# Fitting a minibinder to a helical face of an HI0074 family protein

The starting design was a 68-residue helical minibinder that could not be placed on its target with any confidence. That target was a nucleotidyltransferase substrate binding protein of the HI0074 family, from Selenomonas ruminantium.

Target sequence: MLMTILQIAMKYADYHRALERLQSALYKDPDVDGIYIDASMHRFELSFYLAWNLMKVVLEYEGIEVDSPRSSICEAGKQGMIADTKMWFEMQKKRNLSSHTYNQASALDVYQLIREKYAPLLLALDKEVQRRLEVDQSN

Starting binder: FDLDSSPDKFIFRKLKEIARELKKKRKNGGDPDNPEADKIIAQLIKFVKQYFKDGDDFIDAFEAFLLQ

A model of the two together, with the target as the first chain:
């Protein structure tokens, strides 16, 4: 029997590491090397995948079962785990950014959207889950 | 985007807290969860090695903690 708290801590650690990788690519100068735009989009897709899976394990600890990105986002919003669920749904729609046909201008617009709008939401989730782990596991 | 550089230490501390509780359950015997504690500890060791595998001293410290 696995402890649900262990599952949350392990998923959170994976998510946090993914955000470190996203940050390392996201704040490079995009005009110098298109590789960092591509890396940022790929790492964003992974970070989004891990975000809704993190929501899922936290919700399951609270007795709420979810089985999709949309249901995870919806319930996480109801439980106060995330804010701005409309932007989270927008983020879900943009998650396939790395499969684009090459278009430098469009790629830069998507990169800026990740940097300015989506990354702050991902960070807010990281901080909220960290806070919950500190409260639930403090002695 | 200001990701806290201390989260690895936080994660390590939480993993140690969980491991400490599992070691406690292992020693108590008679608990129906004791046979599963060994499996969970093995999963935890695997995760720590995976998460910190780039030469991080956390792996060595965690293994030493488990031997106590």
């Amino acid at each position: 029997m696995l402890m649900t708290i262990l599952q949350i801590a392990m998923k959170y650690a994976d998510y946090h590491r993914a955000l470190e990788r996203l940050q390392s690519a996201l704040y490079k100068d995009p005009d110098v090397d298109g590789i960092y735009i591509d890396a940022s989009m790929h790492r964003f897709e992974l970070s989004f995948y891990l975000a809704w899976n993190l929501m899922k394990v936290v919700l399951e600890y609270e007795g709420i079962e979810v089985d999709s990105p949309r249901s995870s986002i919806c319930e996480a919003g109801k439980q106060g785990m995330i804010a701005d669920t409309k932007m989270w749904f927008e983020m879900q729609k943009k998650r396939n950014l790395s499969s684009h046909t090459y278009n430098q201008a469009s790629a830069l617009d998507v990169y800026q959207l990740i940097r300015e709008k989506y990354a702050p939401l991902l960070l807010a989730l990281d901080k909220e889950v960290q806070r919950r782990l500190e409260v639930d596991q403090s002695n | 985007f200001d990701l806290d550089s201390s989260p690895d230490k936080f994660i390590f501390r939480k993993l140690k807290e969980i491991a400490r509780e599992l070691k406690k359950k292992r020693k108590n015997g008679g608990d129906p969860d004791n046979p599963e504690a060994d499996k969970i500890i093995a999963q935890l060791i695997k995760f720590v090695k995976q998460y910190f595998k780039d030469g991080d001293d956390f792996i060595d410290a965690f293994e030493a903690f488990l031997l106590q």

No experiment stands behind these structures or binding outcomes; all are predictions. Each new design was made from the working design, the best up to that point, and compared with it.

## The start of helix 1 and its neighbours

With P7A, the binder's affinity was predicted to rise. The model now had a definite pose, with binder Ala7 against target His16. Proline lacks a backbone amide hydrogen and can distort a helix, so alanine may have regularised helix 1 while offering a compact contact. This became the working design.

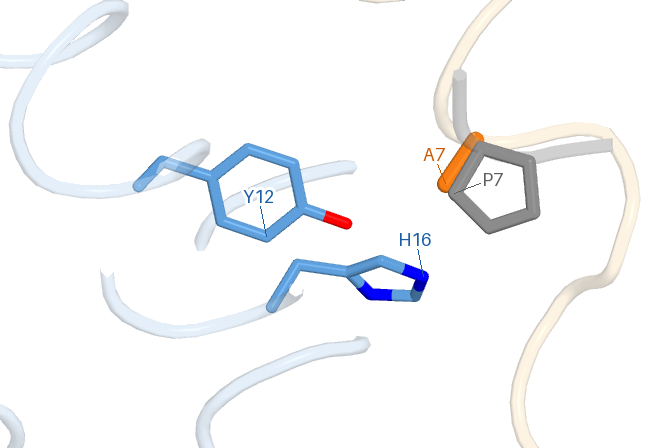
P7A beside target Tyr12 and His16, with the old side chain in gray, the new one in orange and target residues in blue. The close-ups each come from a single predicted structure, whose polar contacts are dashed; a bond that most other predictions lack is treated as absent in the text.

F1V+A7I+F47I+Y51Q greatly weakened predicted binding. Binder Phe1 had rested on target Leu19, Gln23, Tyr27 and Ala119, and Ala7 on His16. In helix 2, Phe47 had covered target Met10 and Ala13, while Tyr51 lay on Ala13 and Arg17. The variant had no reliable pose. Lost aromatic surface or crowding at position 7 could each have contributed.

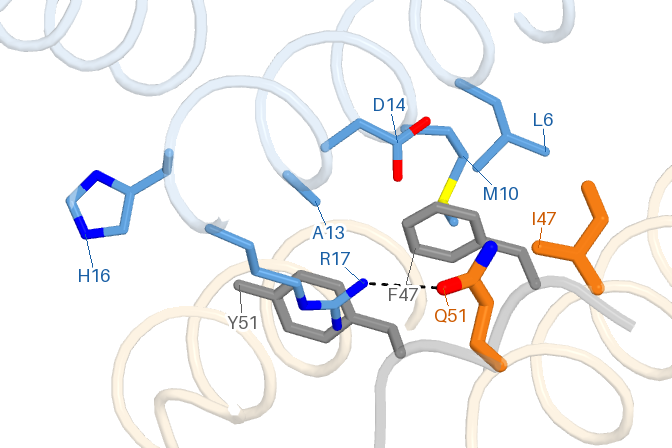
Y51Q and F47I near target Met10, Ala13, His16 and Arg17.

S6R seemed not to matter for computed binding. Neither serine nor arginine at this binder position kept a lasting contact with the target, and Ser6 stayed.

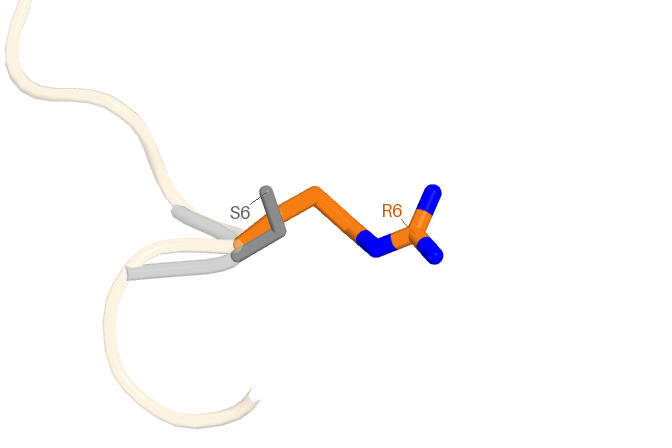
S6R, with no target residue close enough to draw.

## The faces of helices 1 and 2

A binder carrying L3Y+L15V+Y51D was expected to lose much of its affinity. Binder Leu3 had nestled among target His16, Leu19, Glu20, Gln23 and Leu123, Leu15 had grazed Leu6 and Ala9, and Tyr51 had covered Ala13 and Arg17. The variant could not be docked with confidence. Tyrosine may have been too large for the Leu3 site, and aspartate cannot replace a ring's packing, but neither effect was isolated.

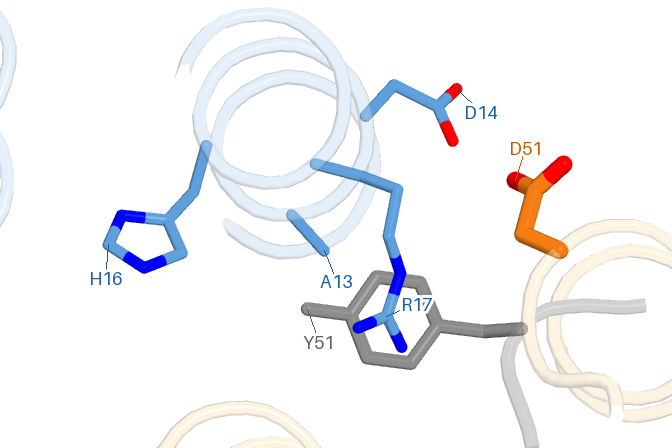
Y51D laid onto the earlier design's pose, near target Ala13, Asp14, His16 and Arg17.

L15K+E21Q+F47Y sharply weakened modelled binding. Binder Leu15 had sat at the edge of target Leu6 and Ala9, Glu21 against Leu2, and Phe47 on Met10 and Ala13. No dependable pose remained. Adding a charge and a hydroxyl beside these nonpolar residues plausibly carried a desolvation cost.

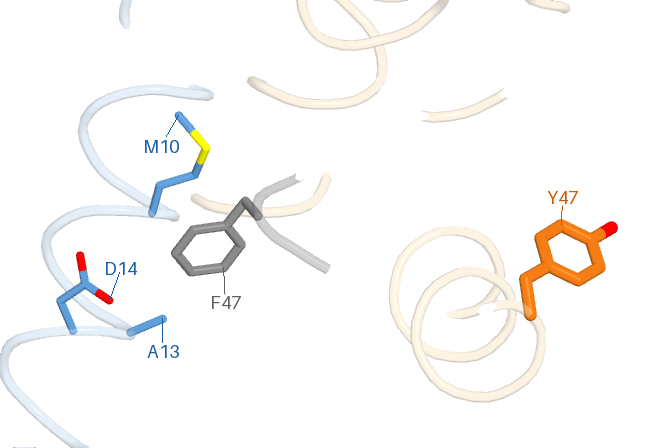
F47Y laid onto the earlier design's pose, near target Met10, Ala13 and Asp14.

## Helix 3

F58Y seemed to help predicted binding. Neither ring made a persistent contact with the target, so the interface did not explain the gain; an effect on the binder's own fold was possible. Tyr58 was carried forward.

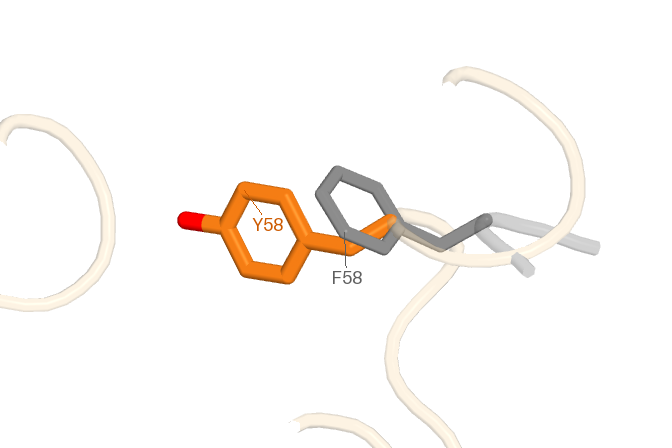
F58Y, with no target residue within drawing distance.

## The middle of helix 1 and the rim around it

Given K14L+E17R+L44A, the binder was predicted to gain affinity. Binder Lys14 had hydrogen-bonded to the backbone of target Leu133, whereas Leu14 packed among Ile5, Ala9 and Leu133, a nonpolar site that would suit leucine. Glu17 had only brushed target Gln137, but the binder's new Arg17 lay along Ile5 and hydrogen-bonded to Tyr61. Ala44 sat against target Leu6, which the larger leucine had hardly touched.

Elsewhere, binder Ala7 gained target Tyr12, Phe10 gained Val129, and Arg13 formed a salt bridge with Glu134. Binder Asp8 lost its salt bridge to target Arg17 but also escaped the like charge of Glu20, and Ile18 left target Leu2. The interface had apparently resettled, with no single mutation clearly responsible. All three were kept.

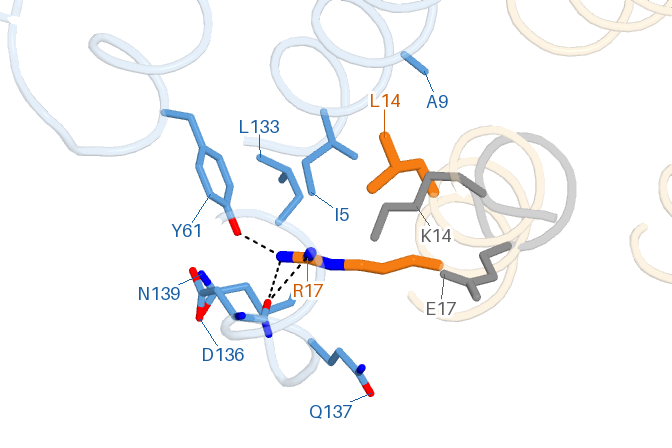
K14L and E17R among target Ile5, Ala9, Tyr61, Leu133 and Gln137.

I11T weakened predicted binding. Binder Ile11 had packed on target Tyr12 and Ala13, while threonine only skimmed Tyr12. Both are beta-branched, so the loss probably reflected threonine's shorter reach and greater polarity. Ile11 stayed.

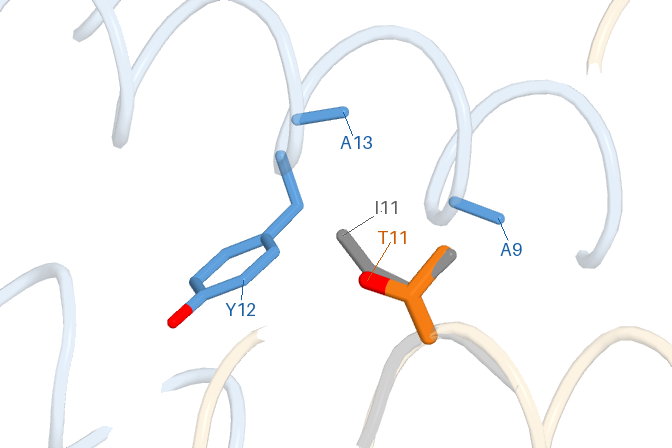
I11T facing target Ala9, Tyr12 and Ala13.

F1L+F10D+I40V seemed to hurt computed binding badly. Binder Phe1 had lain on target Gln23, Tyr27, Ala119 and Leu123, with backbone hydrogen bonds to the first two. Phe10 had spanned target Tyr12, Val129, Gln130, Leu133 and Glu134, and Ile40 had met Met3. The pose became uncertain. My chief suspect was Asp10, which would put an acid beside Glu134 in a largely nonpolar site, though it was not tested alone.

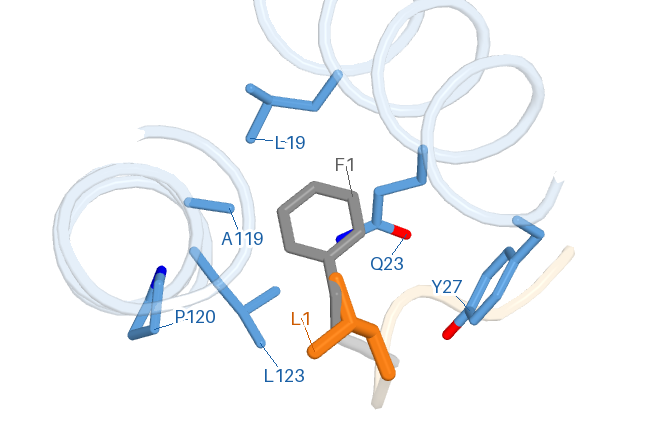
F1L near target Leu19, Gln23, Tyr27, Ala119 and Leu123.

With S6R, now tried on the newer background, affinity was expected to hold steady. Binder Ser6 had come to hydrogen-bond with target Gln130, and arginine traded this for a salt bridge to Glu134. The two polar contacts were apparently worth about the same, and the working design was unchanged.

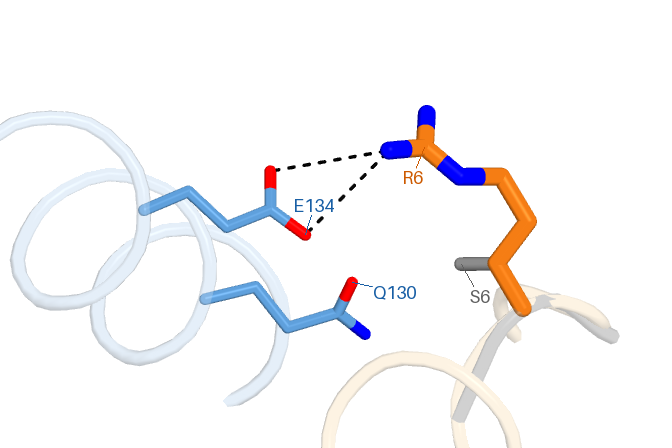
S6R beside target Gln130 and Glu134.

Q43M had no appreciable effect on predicted binding. Binder Gln43 had rested on target Met3. Methionine also reached Leu6, and binder Lys39 joined in on Met3. Although methionine suited these nonpolar neighbours, the extra packing brought no evident gain, and Gln43 stayed.

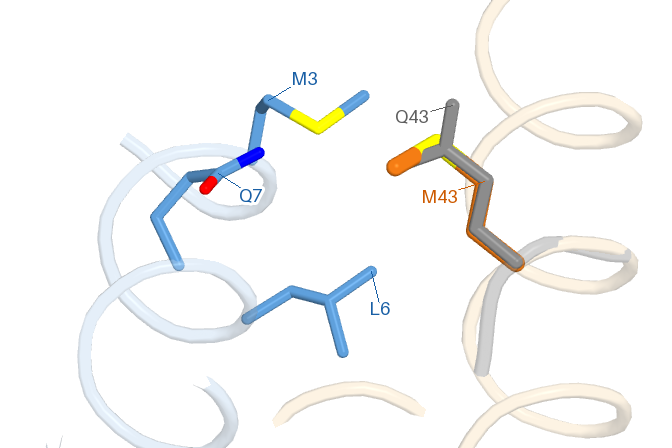
Q43M near target Met3, Leu6 and Gln7.

## The patch around target Tyr12 and Leu133

F10H+I11F+L14Y+E21H appeared to damage modelled binding severely. Binder Phe10, Ile11 and Leu14 had formed a continuous nonpolar ridge over target Ile5, Ala9, Tyr12, Ala13, Val129 and Leu133, with Glu21 farther along on Leu2. The variant found no convincing pose. A more polar ring at 10 and bulkier ones at 11 and 14 probably spoiled the fit, in unknown proportions.

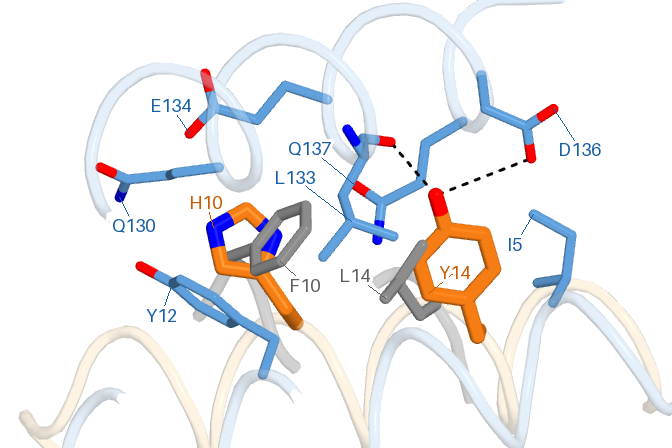
L14Y and F10H near target Ile5, Tyr12, Gln130, Leu133 and Glu134.

If the binder carried F10Y+L14P+R17K, its affinity was predicted to fall steeply. These mutations altered binder Phe10 in its site by target Tyr12, Leu14 between Ile5 and Leu133, and Arg17 with its hydrogen bond to Tyr61. The binder could no longer be placed reliably. A mid-helix proline was the likeliest cause, so this said little about tyrosine or lysine alone.

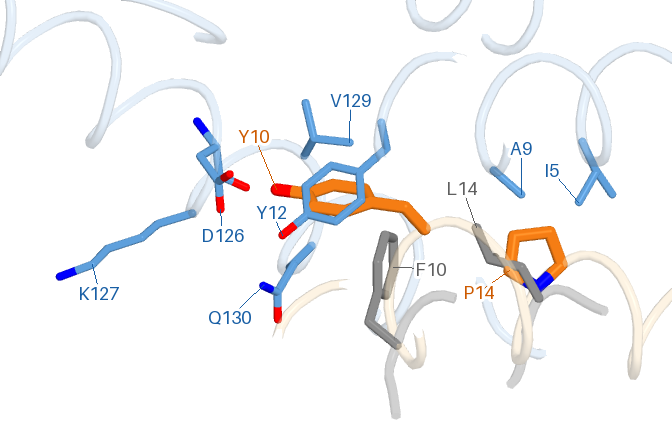
F10Y and L14P laid onto the earlier design's pose, near target Ile5, Ala9, Tyr12, Val129 and Gln130.

F10L greatly weakened predicted binding. Leucine kept target Gln130, Leu133 and Glu134 but lost Tyr12 and Val129. Binder Arg13 also lost its salt bridge to Glu134, Leu14 left Ile5, and binder Arg17 let go of Tyr61. New contacts from binder Asp4 to target His16 and Gln130, and a restored salt bridge from Asp8 to target Arg17, did not compensate.

As a lone mutation, this was informative. Hydrophobicity was apparently not enough at position 10, where the broad ring seemed to hold much of helix 1 in register. Phe10 stayed.

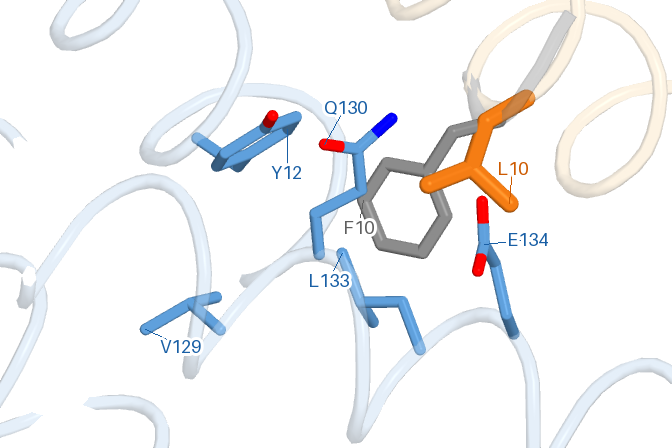
F10L among target Tyr12, Val129, Gln130, Leu133 and Glu134.

## The binder's N-terminus

F1S+D4T+S6R+G55N seemed to help computed binding. Ser1 gave up the contacts of Phe1 around target Gln23 and Tyr27, and binder Leu3 came away from His16, Leu19 and Glu20. Asp4 had only grazed target His16 and Gln130, whereas Thr4 hydrogen-bonded to Glu20, an acid better matched by a hydroxyl than by another carboxylate. Arg6 merely brushed Gln130, where serine had made a hydrogen bond, and loop position 55 stayed clear of the target.

The N-terminal packing was evidently dispensable in this combination, though no one mutation could be credited. All four entered the working design.

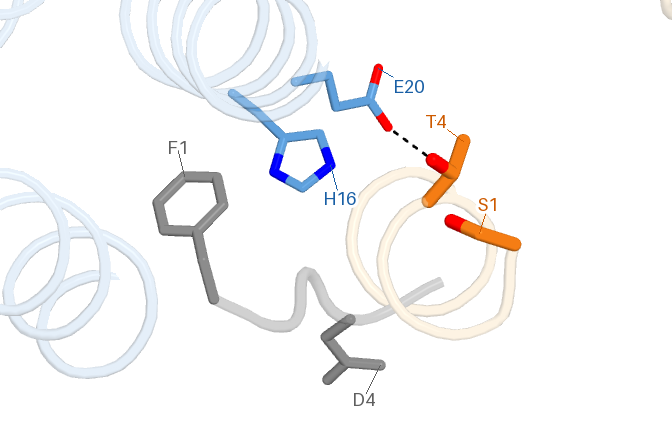
F1S and D4T near target His16 and Glu20, with the old binder laid onto the new pose.

## Helix 2 along the target's first helix

A binder bearing R13N+P32Y+Q43M+F47A was expected to bind far more weakly. Binder Arg13 had paired with target Glu134, and Phe47 had covered Met10 and Ala13. Gln43 had lightly touched Met3 and Leu6, and Pro32 had no stable contact. The model gave no trustworthy pose. Since Q43M had been neutral earlier, the lost charge and ring were likelier causes, though a disturbed loop remained possible.

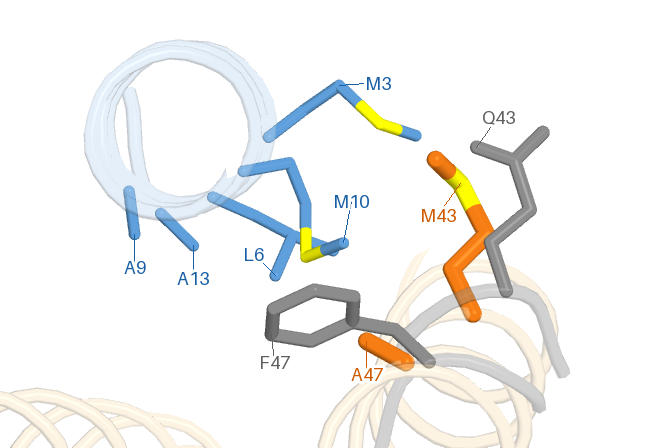
F47A and Q43M near target Met3, Leu6, Ala9, Met10 and Ala13.

Q43P+A44L+Y51D sharply weakened predicted binding. Binder Pro43 and Leu44 both packed on target Leu6, which their predecessors had only grazed. Asp51 exchanged the tyrosine's packing on target Ala13 and Arg17 for a salt bridge to that arginine. Binder Lys25 gained target Leu2, but Phe10 lost Val129. The new contacts may have been outweighed by proline straining helix 2 or by the missing ring, and none of these mutations was kept.

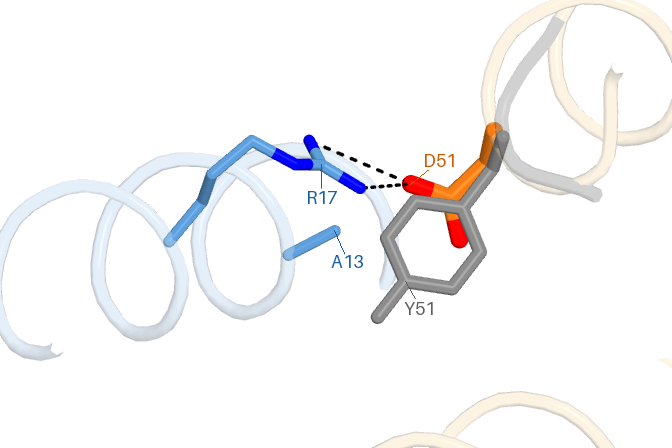
Y51D beside target Ala13 and Arg17.

## The resulting interface

The best design overall was the one produced by F1S+D4T+S6R+G55N, which also carried P7A, F58Y and K14L+E17R+L44A. It had a confidently modelled interface and was predicted to bind far better than the start.

Final binder: SDLTSRADKFIFRLLKRIARELKKKRKNGGDPDNPEADKIIAQAIKFVKQYFKDNDDYIDAFEAFLLQ

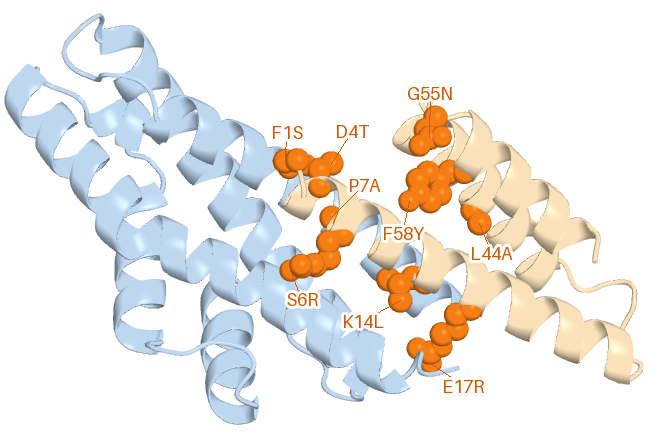
The whole final complex, with the target in pale blue, the binder in pale orange and side chains that differ from the start as orange spheres.

The predictions favored a nonpolar ridge on binder helix 1. Single mutations gave the clearest support to phenylalanine at 10, reaching target Tyr12 and Val129 as well as Leu133; isoleucine at 11, on Tyr12 and Ala13; and alanine over proline at 7, against Tyr12 and His16. Leu14, Ile18, Leu22 and the side chain of Glu21 continued the packing across target Leu2, Ile5, Leu6 and Ala9. On helix 2, binder Ile40 covered target Met3, and the rings of Phe47 and Tyr51 covered Met10, Ala13 and Arg17, although these three were only changed alongside other residues.

Around that core, the favored design had a hydroxyl at binder position 4 for target Glu20, and arginines at 13 and 17 for Glu134 and Tyr61. Position 6 tolerated serine or arginine, position 43 glutamine or methionine, and tyrosine at 58 helped without an evident contact. The predictions argued against shrinking positions 10 and 11 and against proline within the helices. Less directly, they disfavored charge or extra bulk along the ridge and removal of the helix 2 rings.